# Reshaping a nanobody against a DUF2293 protein

The starting design is a 119-residue nanobody set against a mostly helical surface of a DUF2293 domain-containing protein from Hyphomicrobiales. All structures and binding outcomes here are computed predictions, untested by experiment.

Target sequence, possibly one domain of the protein: MPRTPRKERISRYSHAVVCQHVRKKHPGCPDFAVERIAAEIAGREWKGATLGRAVGIVMQSTLRHLMTEYETLLLHGIDREDARRRVQPKIEAMLAVWKRPPVSAGVVSR

Starting binder: EVQLVESGGGLVQAGGSLRLFCAASGFTVSLDNMAWLRQAPGKRREWVALITVIGGTAYAKSVKDRFTISRDNAKNTVSLQMNSLKPEDTAIYFCAKIDFEGDNTYYSWGQGTQVTVSS

Structure prediction before any mutation:
């Protein structure tokens, strides 16, 4: 049987729910970043995006603008494409750090 | 509601100093990148100084080593110390909150404060 047509889903995520998700999935994410990401996600409606996808989208832009030299490069006249390319390795490195707990690492068994 | 109120402008002789203040409400200045911009008569608004969330600073080439941006998180303010002022620094100075969407950068700024440097 064919699926019933559905309206485009619009989702809203509470600040608390987003904080909980980010802290669980990205335990190395510092508190100021958790608060900023949660505020951004909770402040808008999401069309067709799960919480996990919304978090992924906002983490990338938050890191780029707030945690790298991206804005500084743009202000010094570097074009957007080049600026993105220059800072992407730092974004990926920070995402990797955020996936791990911030306390002294016990070696995770393989 | 985001609000930014600049103050501290005035008339000063070349070689002098002036300190601008930006009082912010509706957001926390330590959680956003903050900037000073300026606009001289007949010219485009240009960037002057940036302070990032992580505390880094950057300056336009024309003001580097003469201007210093700082913030006071307890008072939720941003400041611009301007030393060795030159007539070409004459402009309306705006405090700005930097927002973003995707790769795009957007500014929210106040009404500005006039700085006039006489020779």
């Amino acid at each position: 049987m064919p699926r019933t047509p559905r309206k485009e889903r619009i989702s809203r995520y509470s600040h608390a729910v987003v904080c909980q998700h980010v802290r669980k999935k990205h335990p190395g994410c510092p508190d100021f970043a958790v608060e900023r990401i949660a505020a951004e996600i909770a402040g808008r409606e999401w069309k067709g995006a799960t919480l996990g996808r919304a978090v992924g989208i906002v983490m990338q832009s938050t890191l780029r603008h707030l945690m790298t030299e991206y804005e500084t490069l743009l202000l010094h006249g570097i074009d957007r494409e080049d600026a993105r390319r220059r800072v992407q390795p730092k974004i990926e490195a920070m995402l990797a750090v955020w996936k791990r707990p911030p306390v002294s690492a016990g070696v995770v068994s393989r | 509601e985001v609000q930014l109120v600049e103050s501290g402008g005035g008339l000063v002789q070349a070689g002098g100093s002036l300190r601008l203040f930006c009082a912010a409400s509706g957001f926390t200045v330590s959680l956003d990148n903050m900037a000073w911009l300026r606009q001289a008569p007949g010219k485009r608004r240009e960037w002057v100084a940036l302070i990032t969330v992580i505390g880094g600073t950057a300056y336009a080439k024309s003001v580097k080593d003469r201007f210093t941006i700082s913030r006071d998180n307890a008072k939720n303010t941003v400041s611009l110390q301007m030393n060795s002022l030159k007539p070409e620094d004459t402009a309306i100075y705006f405090c700005a909150k930097i927002d973003f969407e995707g790769d795009n950068t957007y500014y929210s700024w106040g009404q500005g404060t006039q700085v006039t440097v006489s020779s």

Numbering runs sequentially along each chain rather than following an antibody scheme.

In the binder's CDR3 loop, F100 rests against target R36, S61, T62, H65 and L66, while D103 forms salt bridges with target R64 and R84. In CDR1, D32 pairs with target R36. CDR2 and framework W47 cover a largely nonpolar stretch that includes target L66, M67 and L75. Each step makes one or more replacements in the incumbent, the best binder so far.

## Step 1: L31D, F100Q and D103Q

Q: Are L31D, F100Q and D103Q together beneficial, detrimental or neutral?

A: Strongly detrimental, by prediction. Binder L31 only grazes target F32 and R36, but the other replacements remove the ring against target H65 and the charge that pairs with target R64 and R84. The variant has no reliable pose, so the blame cannot be apportioned. The starting design stays.

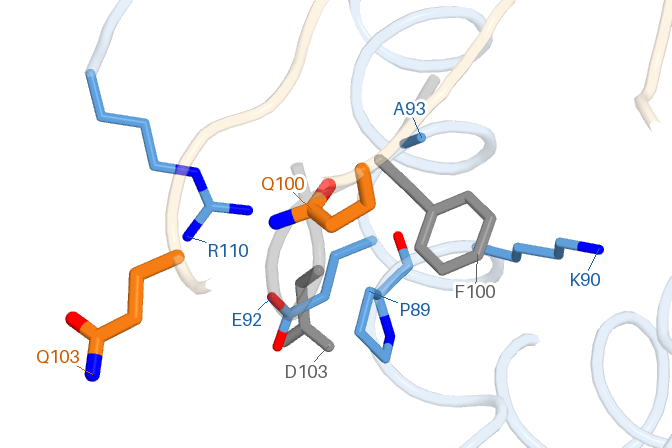
F100Q and D103Q with the old binder overlaid on the new pose, old side chains gray, new ones orange, and target P89, K90, E92, A93 and R110 blue. Here and below, any dashes link polar atoms that lie close in one sampled model; the text goes by what most predictions agree on, which may be fewer bonds.

## Step 2: N104Q

Q: Does N104Q give better affinity than the incumbent has?

A: No, predicted affinity is about equal, and the incumbent stays. Either amide at this CDR3 position only brushes target H65 and R80, so the extra methylene seems to reach nothing useful.

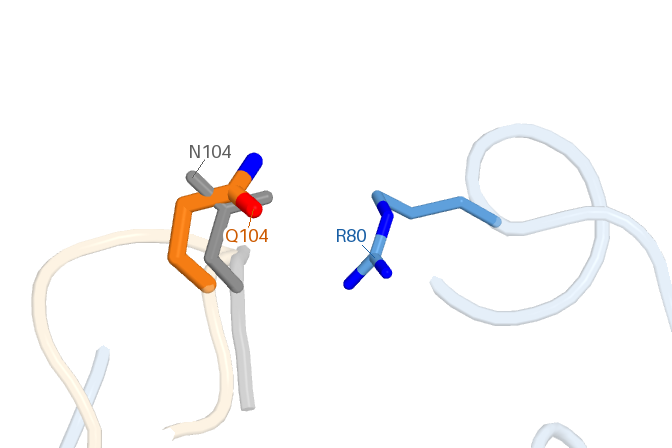
N104Q beside target R80.

## Step 3: F100A

Q: What does F100A do to binding?

A: It impairs predicted binding and is dropped. Alanine still meets target H65 but gives up the ring's contacts with R36, S61, T62 and L66. A new backbone hydrogen bond from binder G102 to target S61 apparently cannot repay that lost packing.

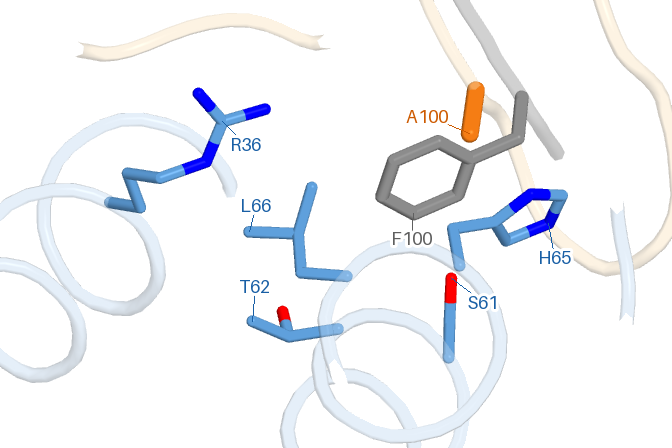
F100A among target R36, S61, T62, H65 and L66.

## Step 4: L31W, F100Q and N104D

Q: Is the variant with L31W, F100Q and N104D a stronger binder than the incumbent?

A: No, it is predicted to be weaker and is set aside. Binder W31 lies against target F32, and its backbone hydrogen-bonds to target R36. Binder Q100 touches and hydrogen-bonds to target H65 but loses the ring's other partners, while D104 only skims target R80. Neighboring binder G102 and D103 lose backbone hydrogen bonds, suggesting that a loosened CDR3 outweighs the gains in CDR1.

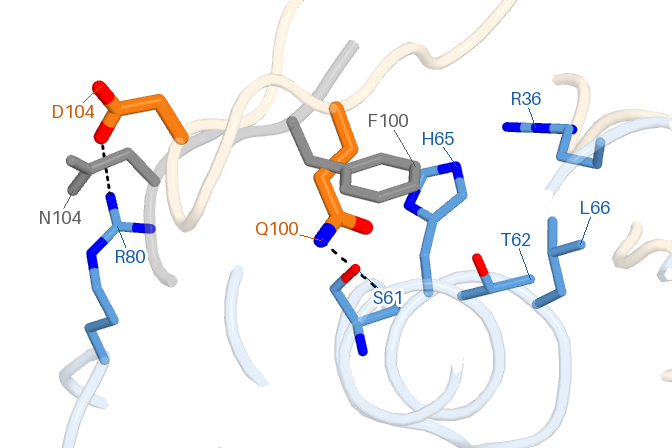
F100Q and N104D with target R36, H65, L66 and R80.

## Step 5: F100H

Q: Which label fits F100H: beneficial, detrimental or neutral?

A: Neutral in the prediction, so it is not adopted. Histidine's smaller ring keeps target S61 and H65. Binder L31 gains contact with target F32, while binder D103 and T105 lose some of theirs. A flat ring may preserve enough of phenylalanine's fit.

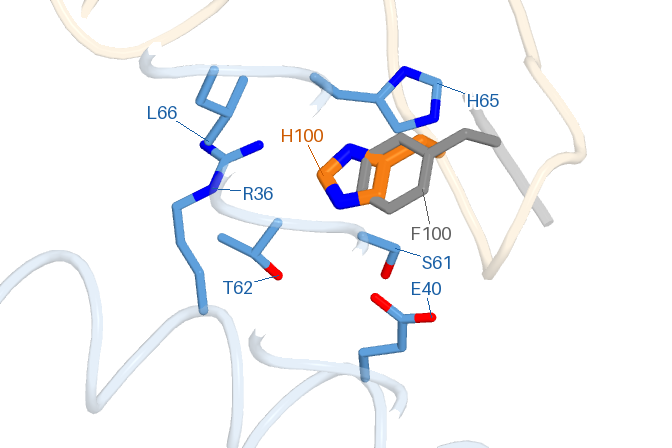
F100H among target R36, E40, S61, T62, H65 and L66.

## Step 6: L50V, A58L and I98W

Q: Do L50V, A58L and I98W improve on the incumbent's affinity?

A: No, predicted affinity is far poorer, and they are discarded. In the incumbent's CDR2, L50 sits against target E71, T72 and L75, and A58 against target T72. CDR3's I98 just reaches target E71. Shrinking one side chain while enlarging two may spoil the fit to this helix, but no dependable pose emerges to show how.

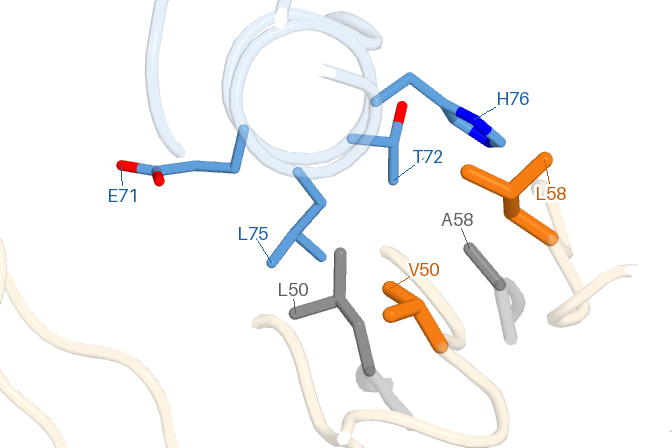
L50V and A58L with target E71, T72, L75 and H76.

## Step 7: F100Q

Q: How does F100Q alone affect binding?

A: It severely impairs predicted binding and is rejected. A flexible amide replaces the ring spread over the target's H65 patch, and the binder can no longer be placed with confidence. This replacement could be enough to account for step 1, though that does not clear its companions there.

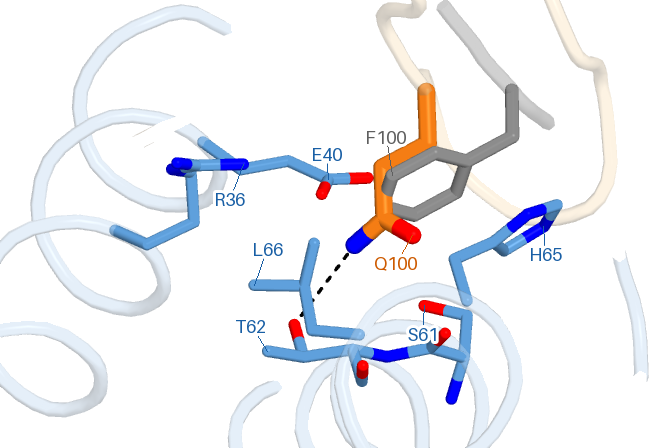
F100Q with target R36, E40, S61, T62, H65 and L66.

## Step 8: F100L

Q: Does the F100L variant bind more strongly than the incumbent?

A: No, it is predicted to be far weaker, and phenylalanine stays. Leucine is nonpolar too, yet yields no trustworthy pose. Hydrophobicity alone seems insufficient around target T62, H65 and L66, where a branched side chain may fit less well than a flat one.

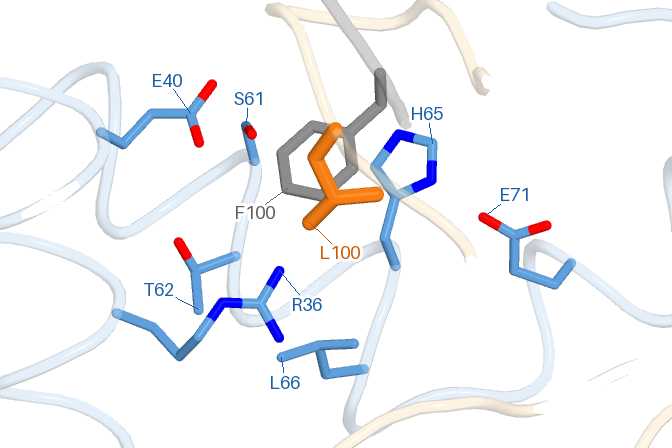
F100L with target R36, T62, H65, L66 and E71.

## Step 9: Y107M

Q: Is Y107M beneficial, detrimental or neutral?

A: Neutral, as computed, and the incumbent is unchanged. Tyrosine and methionine alike only graze target L75, which suggests that this CDR3 position is peripheral.

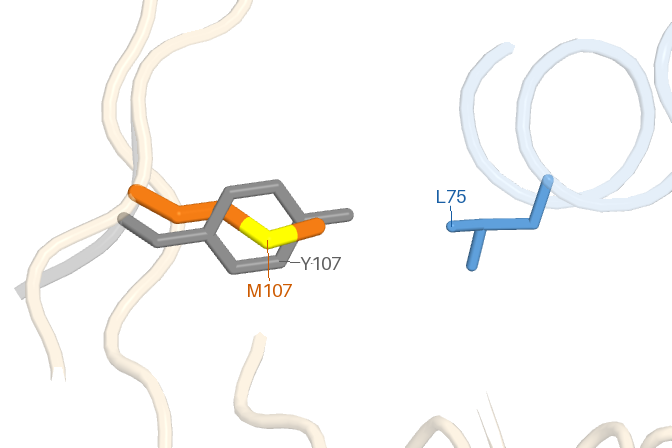
Y107M beside target L75.

## Step 10: F100N

Q: Does F100N give better affinity than the incumbent has?

A: No, modelled affinity is about equal, and it is not kept. Of the ring's partners, asparagine retains only target H65, and the pose shifts. Binder I54 gains target T68 and binder E101 gains target R44, while losses include the salt bridge from binder D103 to target R64. The shift may compensate for the missing ring, but the contacts do not explain why glutamine fares so much worse.

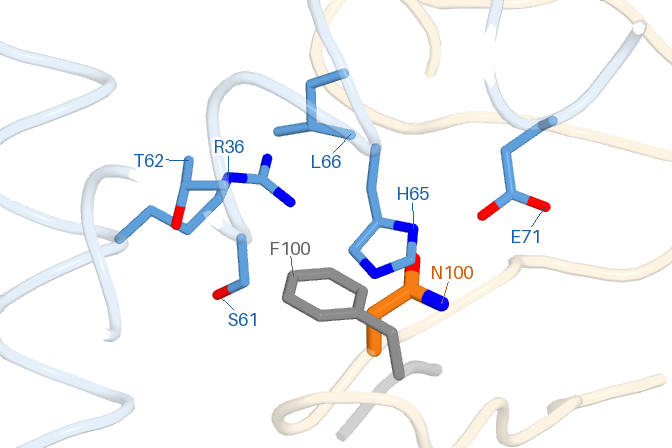
F100N with target R36, S61, T62, H65, L66 and E71.

## Step 11: N33D, G102A and Y107F

Q: What do N33D, G102A and Y107F do to binding?

A: They greatly impair predicted binding and are dropped. In the incumbent, N33 hydrogen-bonds to the backbone of target H65, G102 bonds to that histidine through its own backbone, and Y107 skims target L75. Aspartate lacks asparagine's hydrogen-bond donor, a plausible cause, but with three replacements and no credible pose this remains a guess.

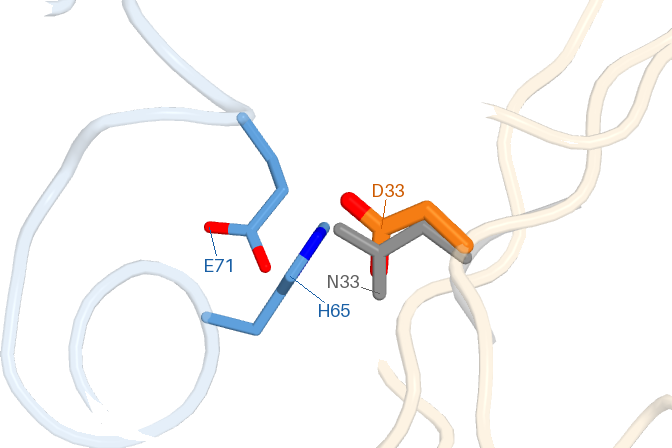
N33D with target H65 and E71, the old binder overlaid on the new pose.

## Step 12: G102Q

Q: Is the G102Q variant a stronger binder than the incumbent?

A: No, it is predicted to be equivalent, so glycine stays. Glutamine keeps the backbone hydrogen bond to target H65 and reaches target I57, while binder W47 loses target H76. There appears to be room for a side chain here, with no net reward for this one.

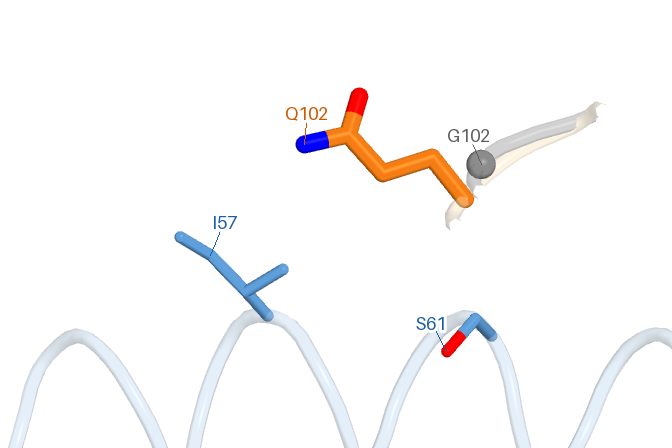
G102Q beside target I57 and S61.

## Step 13: I98L

Q: Does I98L count as beneficial, detrimental or neutral?

A: Beneficial by prediction, and the variant becomes the incumbent. Isoleucine hardly reaches target E71, whereas leucine settles against it. Moving the branch one carbon outward probably improves the fit, even though binder V53 loses contact with target F32.

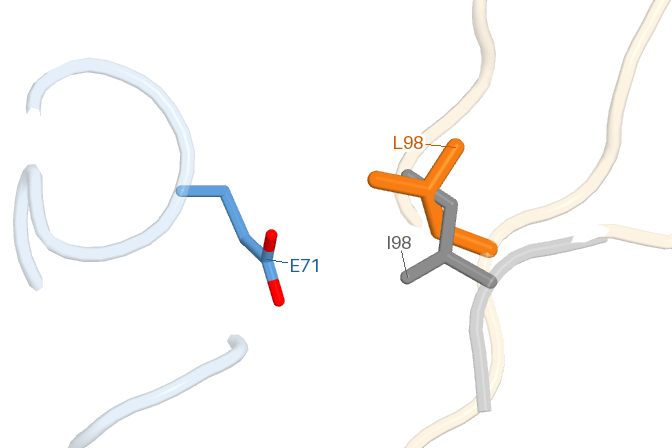
I98L beside target E71.

## Step 14: D32N, F100Y and G102N

Q: Do D32N, F100Y and G102N give better affinity than the incumbent has?

A: Yes, predicted affinity is better, and all three are carried forward. Binder N32 trades the salt bridge with target R36 for a hydrogen bond. Binder Y100 also hydrogen-bonds to that arginine and stays against target T62, H65 and L66, though no longer S61. Binder N102 preserves the backbone bond to target H65. A ring with a polar tip plausibly suits this mixed patch, but no replacement can be credited alone.

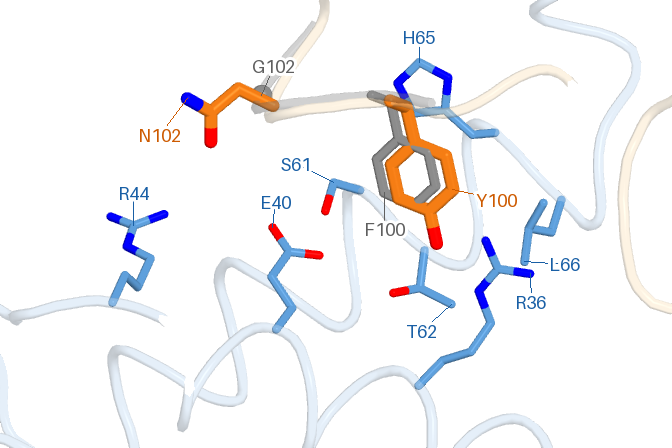
F100Y and G102N with target R36, R44, T62, H65 and L66.

## Step 15: T105A

Q: What effect does T105A have on binding?

A: It leaves predicted binding about unchanged, and threonine stays. Alanine loses the hydrogen bond and most of the contact with target E71. Nearby contacts rearrange, with new hydrogen bonds from binder N102 to target R44 and from binder D103 to target H65, which may offset the loss.

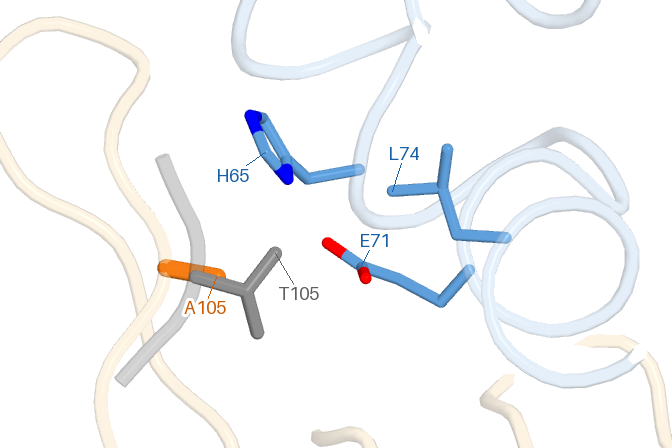
T105A with target H65, E71 and L74.

## Step 16: T52N, I54V and L98I

Q: Do T52N, I54V and L98I make a stronger binder than the incumbent?

A: No, the variant is computed to be equivalent and is not adopted. Binder position 52 remains marginal, brushing target T68 instead of T72, and the shorter V54 largely withdraws from target M67 and T68. Isoleucine at 98 now rests against target E71 as leucine does, so leucine's earlier advantage may depend on its surroundings.

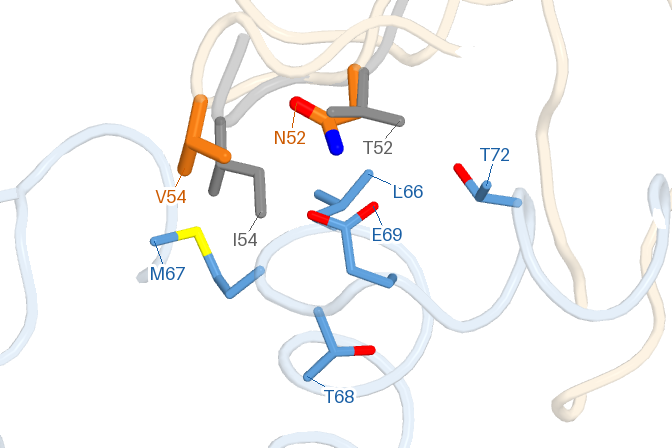
I54V and T52N with target L66, M67, T68, E69 and T72.

## Step 17: L98R

Q: Is L98R beneficial, detrimental or neutral?

A: Beneficial in the prediction, making this the new incumbent. Arginine keeps leucine's contact with target E71, adds a salt bridge to it and extends to target L75. Its long hydrocarbon stem and positive tip seem well matched to an acid beside a leucine. Elsewhere, binder N102 and D103 gain hydrogen bonds, while those involving the backbone at binder L31, binder N102 and target L75 are lost.

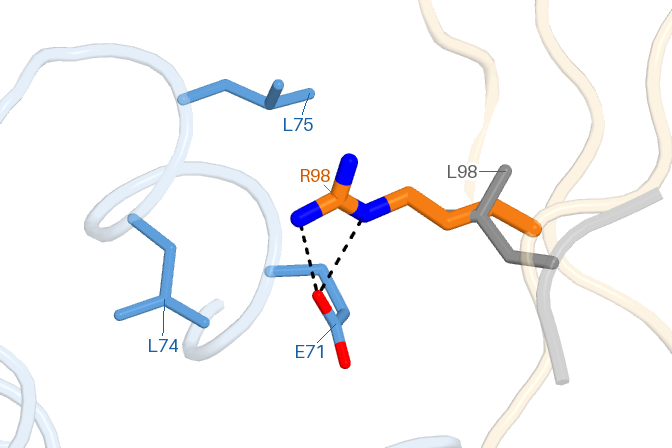
L98R with target E71, L74 and L75.

## The resulting design: D32N, I98R, F100Y and G102N

The best design overall comes from step 17. It has a confidently modelled interface and is predicted to bind far better than the start.

Its sequence: EVQLVESGGGLVQAGGSLRLFCAASGFTVSLNNMAWLRQAPGKRREWVALITVIGGTAYAKSVKDRFTISRDNAKNTVSLQMNSLKPEDTAIYFCAKRDYENDNTYYSWGQGTQVTVSS

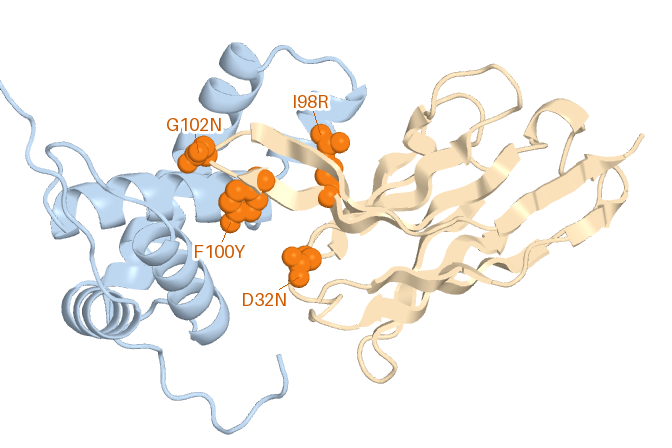
The whole complex, with the target pale blue, the binder pale orange and side chains that differ from the start as orange spheres.

## What this target wants from a binder

The predictions favor an interface led by CDR3. At binder position 100, a flat ring against target H65 is the most dependable choice: phenylalanine and histidine perform similarly, and tyrosine belongs to an improved combination. Asparagine is tolerated with a shifted pose. At position 98, they favor arginine, which offers both packing and opposite charge to target E71.

In the best design, acidic binder D103 pairs with target R64, R80 and R84, though it is never replaced alone. Binder N32, D99 and Y100 engage target R36, and binder N33 bonds to the backbone of target H65. The binder's nonpolar W47, L50, V53 and I54 cover the surface around target L66, M67 and L75. Binder positions 102, 104, 105 and 107 tolerate the single replacements tried.

The predictions disfavor alanine at binder position 100, and glutamine or leucine still more. They also argue against combining L50V, A58L and I98W, or N33D, G102A and Y107F, although the responsible replacement in each set is unknown.